The target was shikimate kinase from Clostridia bacterium BRH_c25.

Target sequence: MDNSSKNIVLIGMPGCGKTTIGRLLAEKLGRKFIDIDSLIEMKAGCTISELFRQGEEHFRNMETEAVFALEREAASVIAAGGGIVKRAANLESLKKNGIIVFIDRSVKDITGDIDASTRPLLVKGTDRLVQLYAERYDLYRKYSDFAIKNEGKIMEAVENISNILIQGQLGGDSN

Starting nanobody, numbered sequentially along the chain: DVQLQASGGGSVQAGGSLRLSCVASQNVSLSIAAGWYRQVPGSQRERVALIVPDYPLYAGSVEGRFTISRDNAKNSIYLQMNNLKPEDSAVYYCRAFGPGSYWGQGTQVTVSS

Structure prediction before any mutation:
Amino acid sequence: MDNSSKNIVLIGMPGCGKTTIGRLLAEKLGRKFIDIDSLIEMKAGCTISELFRQGEEHFRNMETEAVFALEREAASVIAAGGGIVKRAANLESLKKNGIIVFIDRSVKDITGDIDASTRPLLVKGTDRLVQLYAERYDLYRKYSDFAIKNEGKIMEAVENISNILIQGQLGGDSN
Amino acid sequence: DVQLQASGGGSVQAGGSLRLSCVASQNVSLSIAAGWYRQVPGSQRERVALIVPDYPLYAGSVEGRFTISRDNAKNSIYLQMNNLKPEDSAVYYCRAFGPGSYWGQGTQVTVSS
Repeated sequence: MDNSSKNIVLIGMPGCGKTTIGRLLAEKLGRKFIDIDSLIEMKAGCTISELFRQGEEHFRNMETEAVFALEREAASVIAAGGGIVKRAANLESLKKNGIIVFIDRSVKDITGDIDASTRPLLVKGTDRLVQLYAERYDLYRKYSDFAIKNEGKIMEAVENISNILIQGQLGGDSN
Repeated sequence: DVQLQASGGGSVQAGGSLRLSCVASQNVSLSIAAGWYRQVPGSQRERVALIVPDYPLYAGSVEGRFTISRDNAKNSIYLQMNNLKPEDSAVYYCRAFGPGSYWGQGTQVTVSS
């Protein structure tokens, strides 16, 4: 299998660093960067928040349509929204030509970015974040080919993903 | 039908220790995320400690005195409470996160000065 032609698809919790890590990884590898939520917004002409107010099912239909439109995409780094795993069809489509990487970032670190406080239990919305984590963690693990931790050192996460791709054998990349 | 069974509460003098236990039934998992909350009559439940796969999180008022732990083989979580203060008096509830939020029935902790 020629891994140099496959997409690298980043999944994980809201706030796990998918967009930042994805952009830097794409730059490092000389690949195109695609943000699925940005594609959805461009097609819809409005924000994700506005789409959710029209109903979650409507948003999920648009998300799935964007995923299917990416089936011809190759050799790109793709950042997927936190809820992409709620439909198995999304991941089945993304896996056809992609390597799925779960970016695992702790609740503590995510809540620290939302609030500069060092006390995550005081952050409004902590229960909701923990609930989403509990609902989705197994799905992120189930659908991913690899997992990496993001402990706040963004370039370490980028290097770890690069190294996994090299160890995953190597369709004639620069190593 | 009791899905979470909390125990270990009681009366203790200030400075003392207690250990709370919470056992989940086989259809409720504590392995991803779970926690302890407490409530004084007339107040909202407040978060005391949460445990996620890699580490615990604590409210500032209990950090350094309380320790949450988990035993996945026994489907249980614990709260070791040291150096107890009168303001720690409350009903303590355990919670399992996941599809449906499950709560224990609570266990009373009373700390006298």

All structures were predicted, and every binding outcome was inferred from them rather than measured.

## Design 1

Mutating binder phenylalanine 97 to tryptophan gave a predicted loss in affinity. In CDR3, Phe97 had rested against target Val130 and Gln131. The mutant could not be placed reliably on the target, possibly because the larger ring fitted poorly. The starting nanobody remained the template, the best design so far and the basis for further mutation.

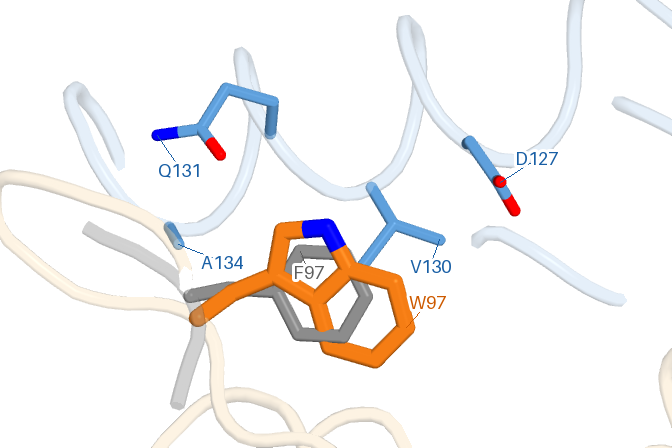
Phenylalanine 97 (old side chain, gray) to tryptophan (new, orange), with target Asp127, Val130, Gln131 and Ala134 (blue). Each close-up shows one of several predicted models, with close polar atoms joined by dashes; the discussion ignores those that don't recur across predictions.

## Design 2

The computed verdict on tyrosine 55 to arginine, leucine 57 to valine and phenylalanine 97 to tyrosine was reduced binding. In CDR2, Tyr55 and Leu57 had both contacted target Lys108, with Leu57 also reaching Leu121. No dependable binding geometry emerged, and the three effects could not be separated.

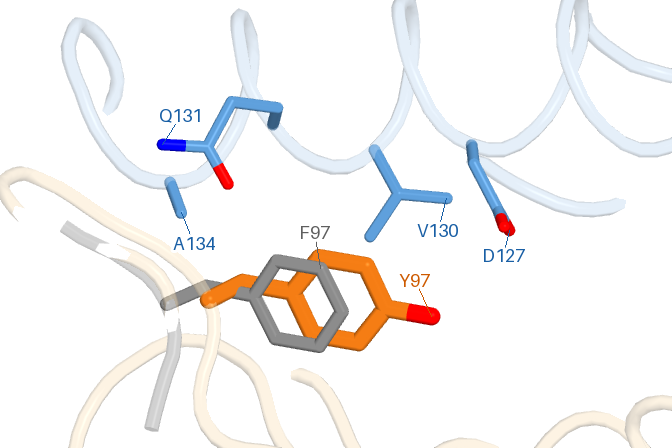
Phenylalanine 97 to tyrosine, with target Asp127, Val130, Gln131 and Ala134.

## Design 3

With isoleucine 32 to phenylalanine and glycine 98 to valine, the nanobody was predicted to bind less tightly. Ile32 in CDR1 had lain against target Tyr133 and Ala134, while Gly98 in CDR3 made a backbone hydrogen bond to target Gln131. Added bulk may have crowded either site, but the modelled complex was too uncertain to tell.

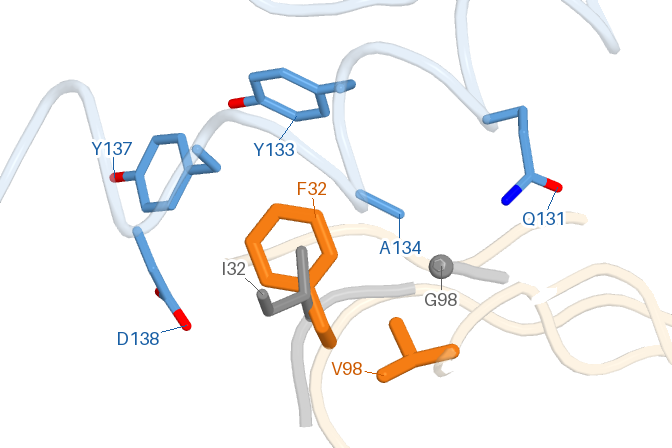
Isoleucine 32 to phenylalanine and glycine 98 to valine, with target Gln131, Tyr133, Ala134 and Tyr137.

## Design 4

In this binder, tyrosine 55 to tryptophan boosted predicted binding. Tyrosine had contacted only target Lys108, whereas tryptophan also covered Val107, suggesting that its broader ring buried more nonpolar surface. Elsewhere, binder Pro99 met target Glu135, and binder Arg47 and Leu50 lost contact with target Leu121. This design became the template.

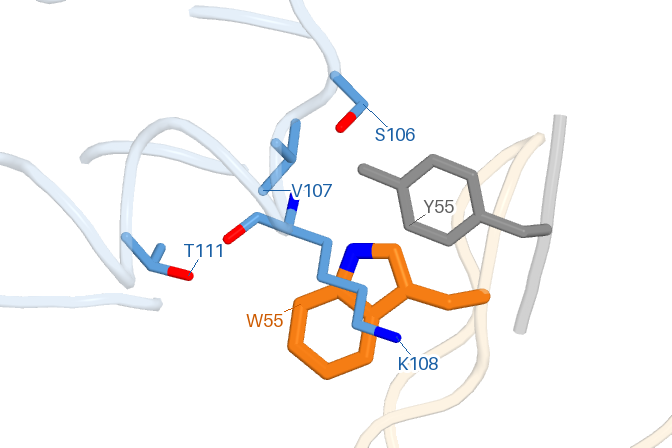
Tyrosine 55 to tryptophan, with target Ser106, Val107, Lys108 and Thr111.

## Design 5

The glycine 98 to aspartate variant, modelled against the target, showed a large loss in affinity. Glycine had bonded through its backbone to target Gln131. The mutant had no reliable placement, so its contacts could not explain the loss.

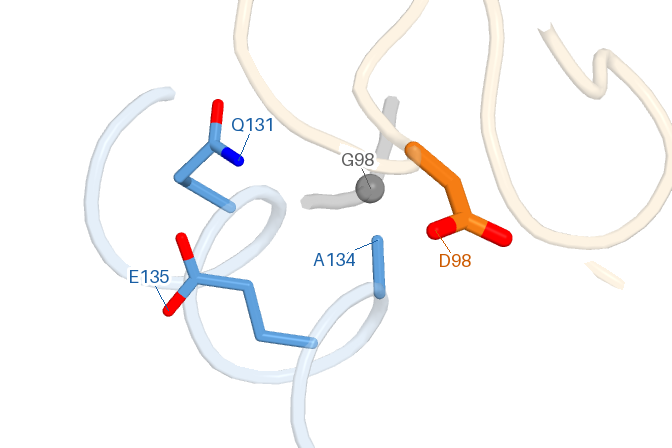
Glycine 98 to aspartate, with target Gln131, Ala134 and Glu135.

## Design 6

The verdict on glycine 100 to arginine was reduced predicted binding. This CDR3 glycine had made no stable contact, and arginine only grazed target Gln131. Neighbouring Pro99 lost its contact with target Glu135, so the long side chain may have shifted the loop while adding little itself.

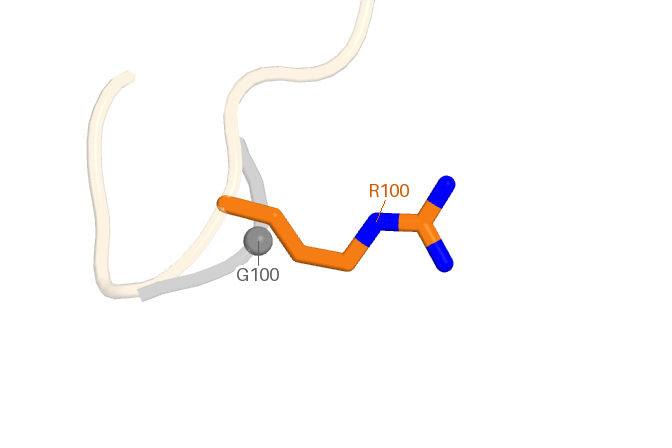
Glycine 100 to arginine, with no target residue near enough to draw.

## Design 7

With arginine 95 to tyrosine, the binder was expected to hold the target less tightly. Arg95 in CDR3 had formed a salt bridge with target Asp127, whereas the neutral tyrosine merely brushed Gln131. Removal of the charge pair was the likely cost.

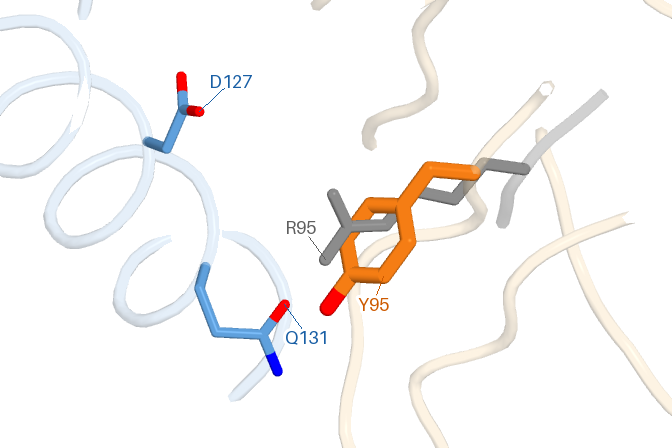
Arginine 95 to tyrosine, with target Asp127 and Gln131.

## Design 8

Together, proline 53 to histidine and glycine 100 to arginine boosted computed binding. In CDR2, Pro53 had simply leaned on target Tyr133. Histidine, both aromatic and polar, hydrogen-bonded to Tyr133 and packed against it and Tyr137. Binder Ile32 also gained target Tyr137, and binder Val52 gained Val107 and Tyr133, although Pro99 lost target Glu135.

Position 100 made no stable contact before or after. Because this design differed from design 6 only by His53, the histidine appeared responsible for the gain. Both mutations entered the template.

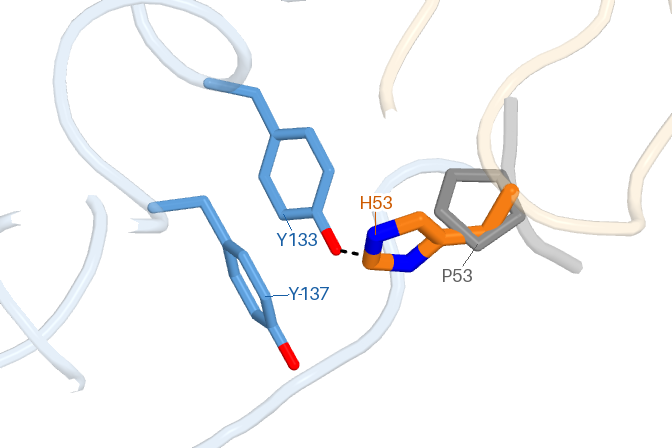
Proline 53 to histidine, with target Tyr133 and Tyr137.

## Design 9

As modelled, phenylalanine 97 to tryptophan with glycine 98 to asparagine was a large loss for binding. Trp97 retained target Val130 and Gln131, reached Ala134 and hydrogen-bonded to Gln131, while binder Pro99 gained contacts along the same helix. However, position 98 lost its backbone bond to Gln131, and binder Ile32 parted from target Tyr137. The new contacts evidently did not compensate, though neither mutation could be blamed alone.

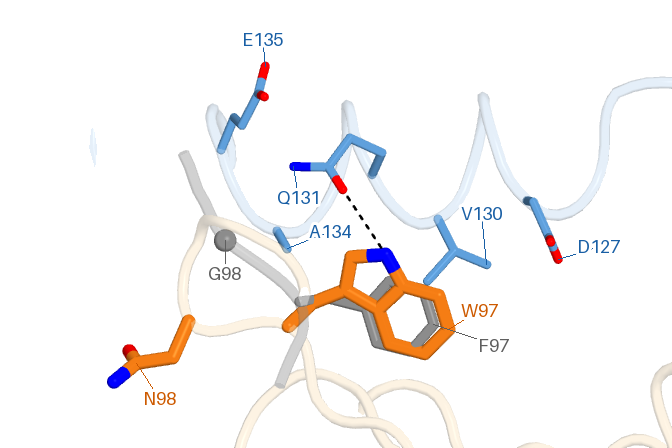
Phenylalanine 97 to tryptophan and glycine 98 to asparagine, with target Val130, Gln131, Ala134 and Glu135.

## Design 10

The variant combining proline 56 to lysine, glycine 98 to aspartate and proline 99 to lysine showed a predicted gain in affinity. Position 56 in CDR2 still made no stable contact, and Asp98 preserved the backbone bond to target Gln131. Lys99 skimmed target Gln131 and Glu135, much as proline had.

These contacts did not explain the gain. Asp98 had been strongly unfavorable in design 5, so its effect probably depended on the surrounding sequence, perhaps through loop flexibility or charge balance with Lys99. All three mutations entered the template.

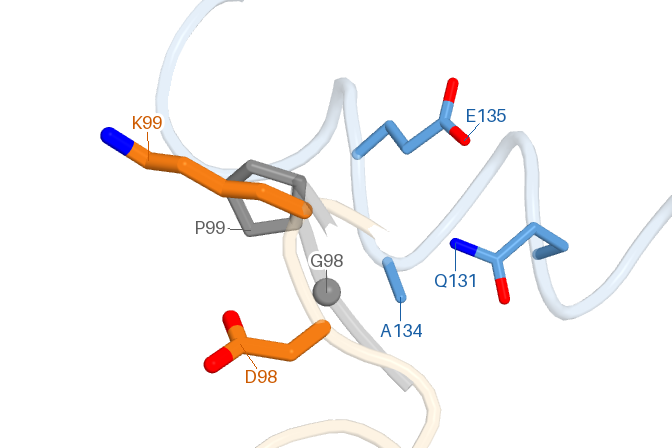
Glycine 98 to aspartate and proline 99 to lysine, with target Gln131, Ala134 and Glu135.

## Design 11

The computed verdict on tryptophan 55 to leucine, leucine 57 to arginine and phenylalanine 97 to tryptophan was sharply reduced binding. Positions 55 and 97 kept their partners. Leu57 had only grazed target Thr126, whereas arginine formed hydrogen bonds to Thr111 and the Gly112 backbone and a salt bridge with Asp113. Binder Val52 also reached Thr111, but framework Tyr37 and Arg47 lost packing against target Asp127 and Thr126, respectively. A poorer overall fit may have outweighed the added polar bonds.

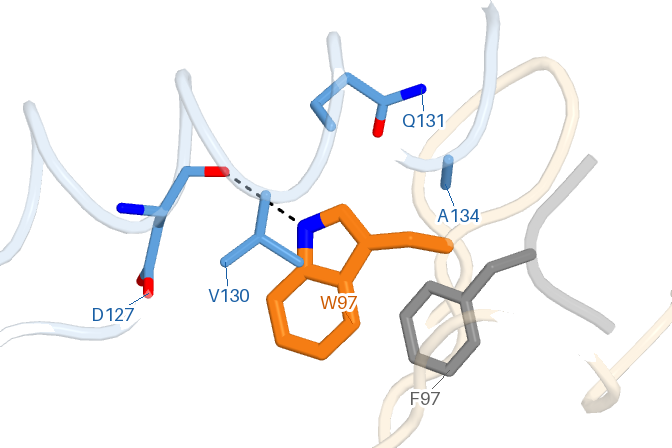
Phenylalanine 97 to tryptophan, with target Asp127, Val130, Gln131 and Ala134.

## Design 12

With arginine 95 to lysine and phenylalanine 97 to methionine, the nanobody was predicted to bind less tightly. Methionine still contacted target Val130 and Gln131, and binder Arg47 moved its packing from target Thr126 to Asp127. Lys95, although positive, lost the Asp127 salt bridge and scarcely reached Gln131. Arginine's length and branched tip may therefore matter as well as its charge, but the two mutations were not tested separately.

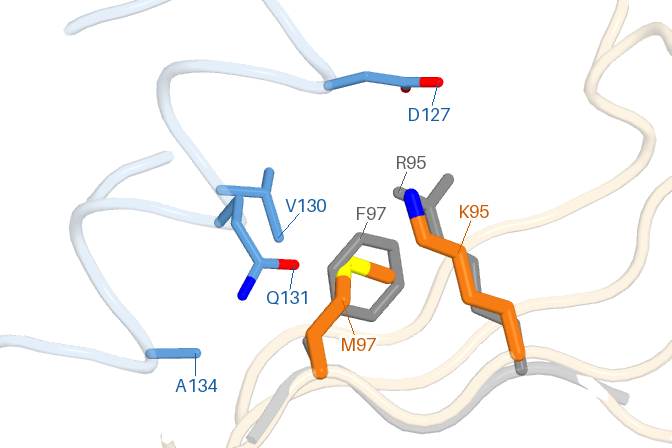
Arginine 95 to lysine and phenylalanine 97 to methionine, with target Asp127, Val130, Gln131 and Ala134.

## Design 13

In this binder, phenylalanine 97 to valine with lysine 99 to arginine greatly reduced predicted binding. Valine kept target Gln131 but exchanged Val130 for Ala134, and position 99 still made only glancing contacts. Binder Arg95 gained a hydrogen bond to Gln131, while Asp98 lost its backbone bond to that residue and Tyr37 stopped packing against target Asp127. The loop may have settled less favorably on the helix.

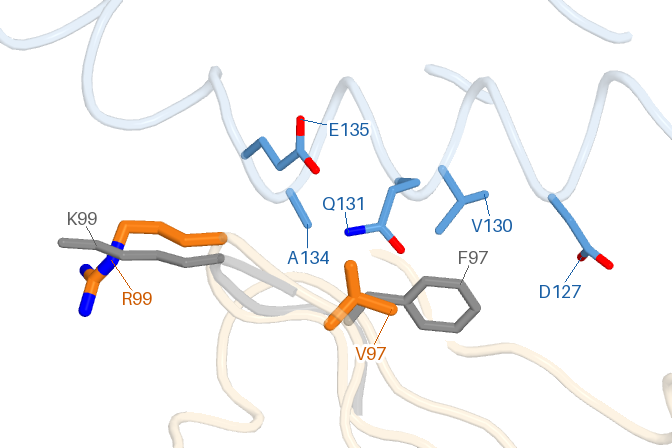
Phenylalanine 97 to valine and lysine 99 to arginine, with target Val130, Gln131, Ala134 and Glu135.

## Design 14

Judged from the predictions, phenylalanine 97 to valine with serine 101 to valine was a large loss for binding. In CDR3, Val101 packed against target Gln131, which serine had only brushed. Val97 again traded target Val130 for Ala134, and the binder lost both the Arg95 salt bridge and the Asp98 backbone bond. The resemblance to design 13 implicated Val97 without isolating it.

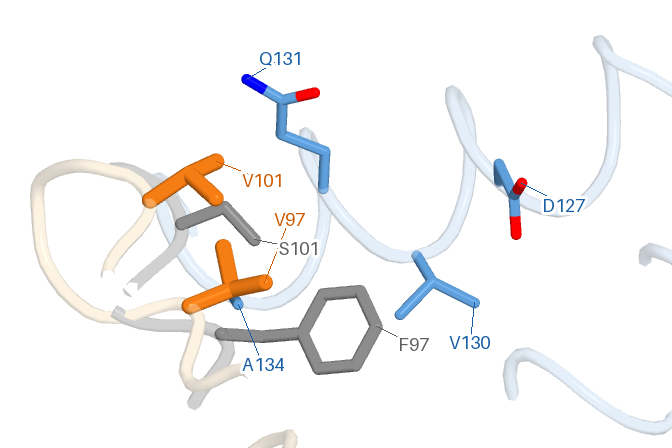
Phenylalanine 97 to valine and serine 101 to valine, with target Asp127, Val130, Gln131 and Ala134.

## Design 15

The phenylalanine 97 to isoleucine variant showed a large loss in computed affinity. Isoleucine retained target Val130 and Gln131 and added Ala134, yet binder Ile32 and Tyr37 lost packing against target Tyr137 and Asp127, respectively. Hydrophobicity alone thus seemed insufficient, and the particular size and shape of the phenyl ring may have helped seat the wider interface.

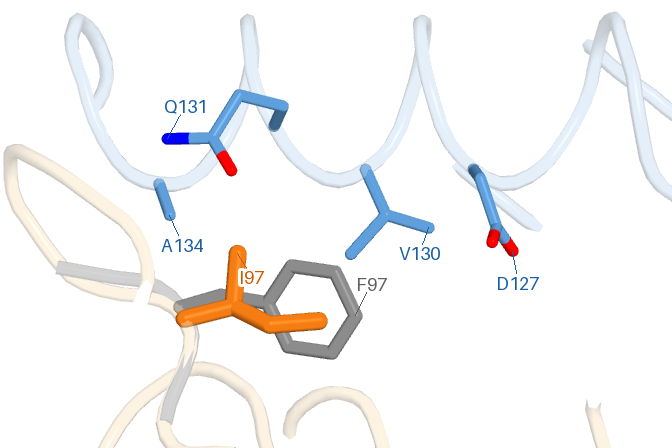
Phenylalanine 97 to isoleucine, with target Asp127, Val130, Gln131 and Ala134.

## Final design and target preferences

Design 10 was the best overall, with far better predicted binding than the starting nanobody. It carried His53, Trp55, Lys56, Asp98, Lys99 and Arg100, and its interface was modelled with confidence.

Final sequence: DVQLQASGGGSVQAGGSLRLSCVASQNVSLSIAAGWYRQVPGSQRERVALIVHDWKLYAGSVEGRFTISRDNAKNSIYLQMNNLKPEDSAVYYCRAFDKRSYWGQGTQVTVSS

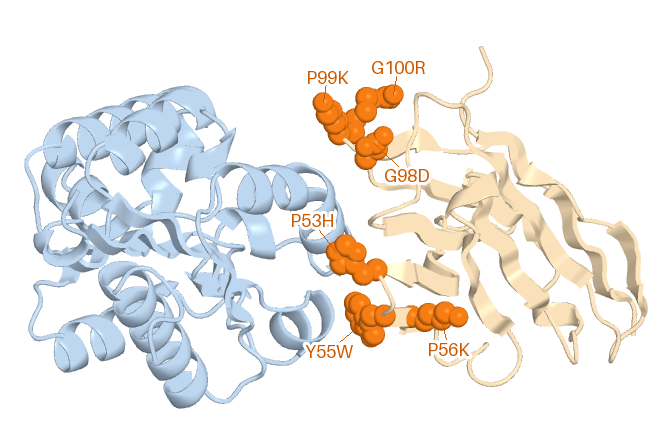
The final complex, with the target pale blue, the binder pale orange and the mutated side chains as orange spheres.

The predictions favored a binder that covered the target's helical surface with well-fitted rings. These were a broad tryptophan at 55 against target Val107 and Lys108, a hydrogen-bonding histidine at 53 beside Tyr133 and Tyr137, and phenylalanine at 97 against Val130 and Gln131. The binder's aliphatic Ile32 and Val52 filled in around target Tyr133.

The favored polar contacts centred on target Asp127, which formed salt bridges with binder Arg47 and Arg95 and a hydrogen bond with Tyr37. Binder position 98 supplied a backbone bond to target Gln131, as glycine or, in a suitable context, aspartate. Lys56, Lys99 and Arg100 had no clear contact role.

The predictions argued against replacing Phe97 or Arg95, even with similar residues, since every design that did so fared worse. They also disfavored adding new contacts at the expense of those already holding target Asp127, Gln131 and Tyr137.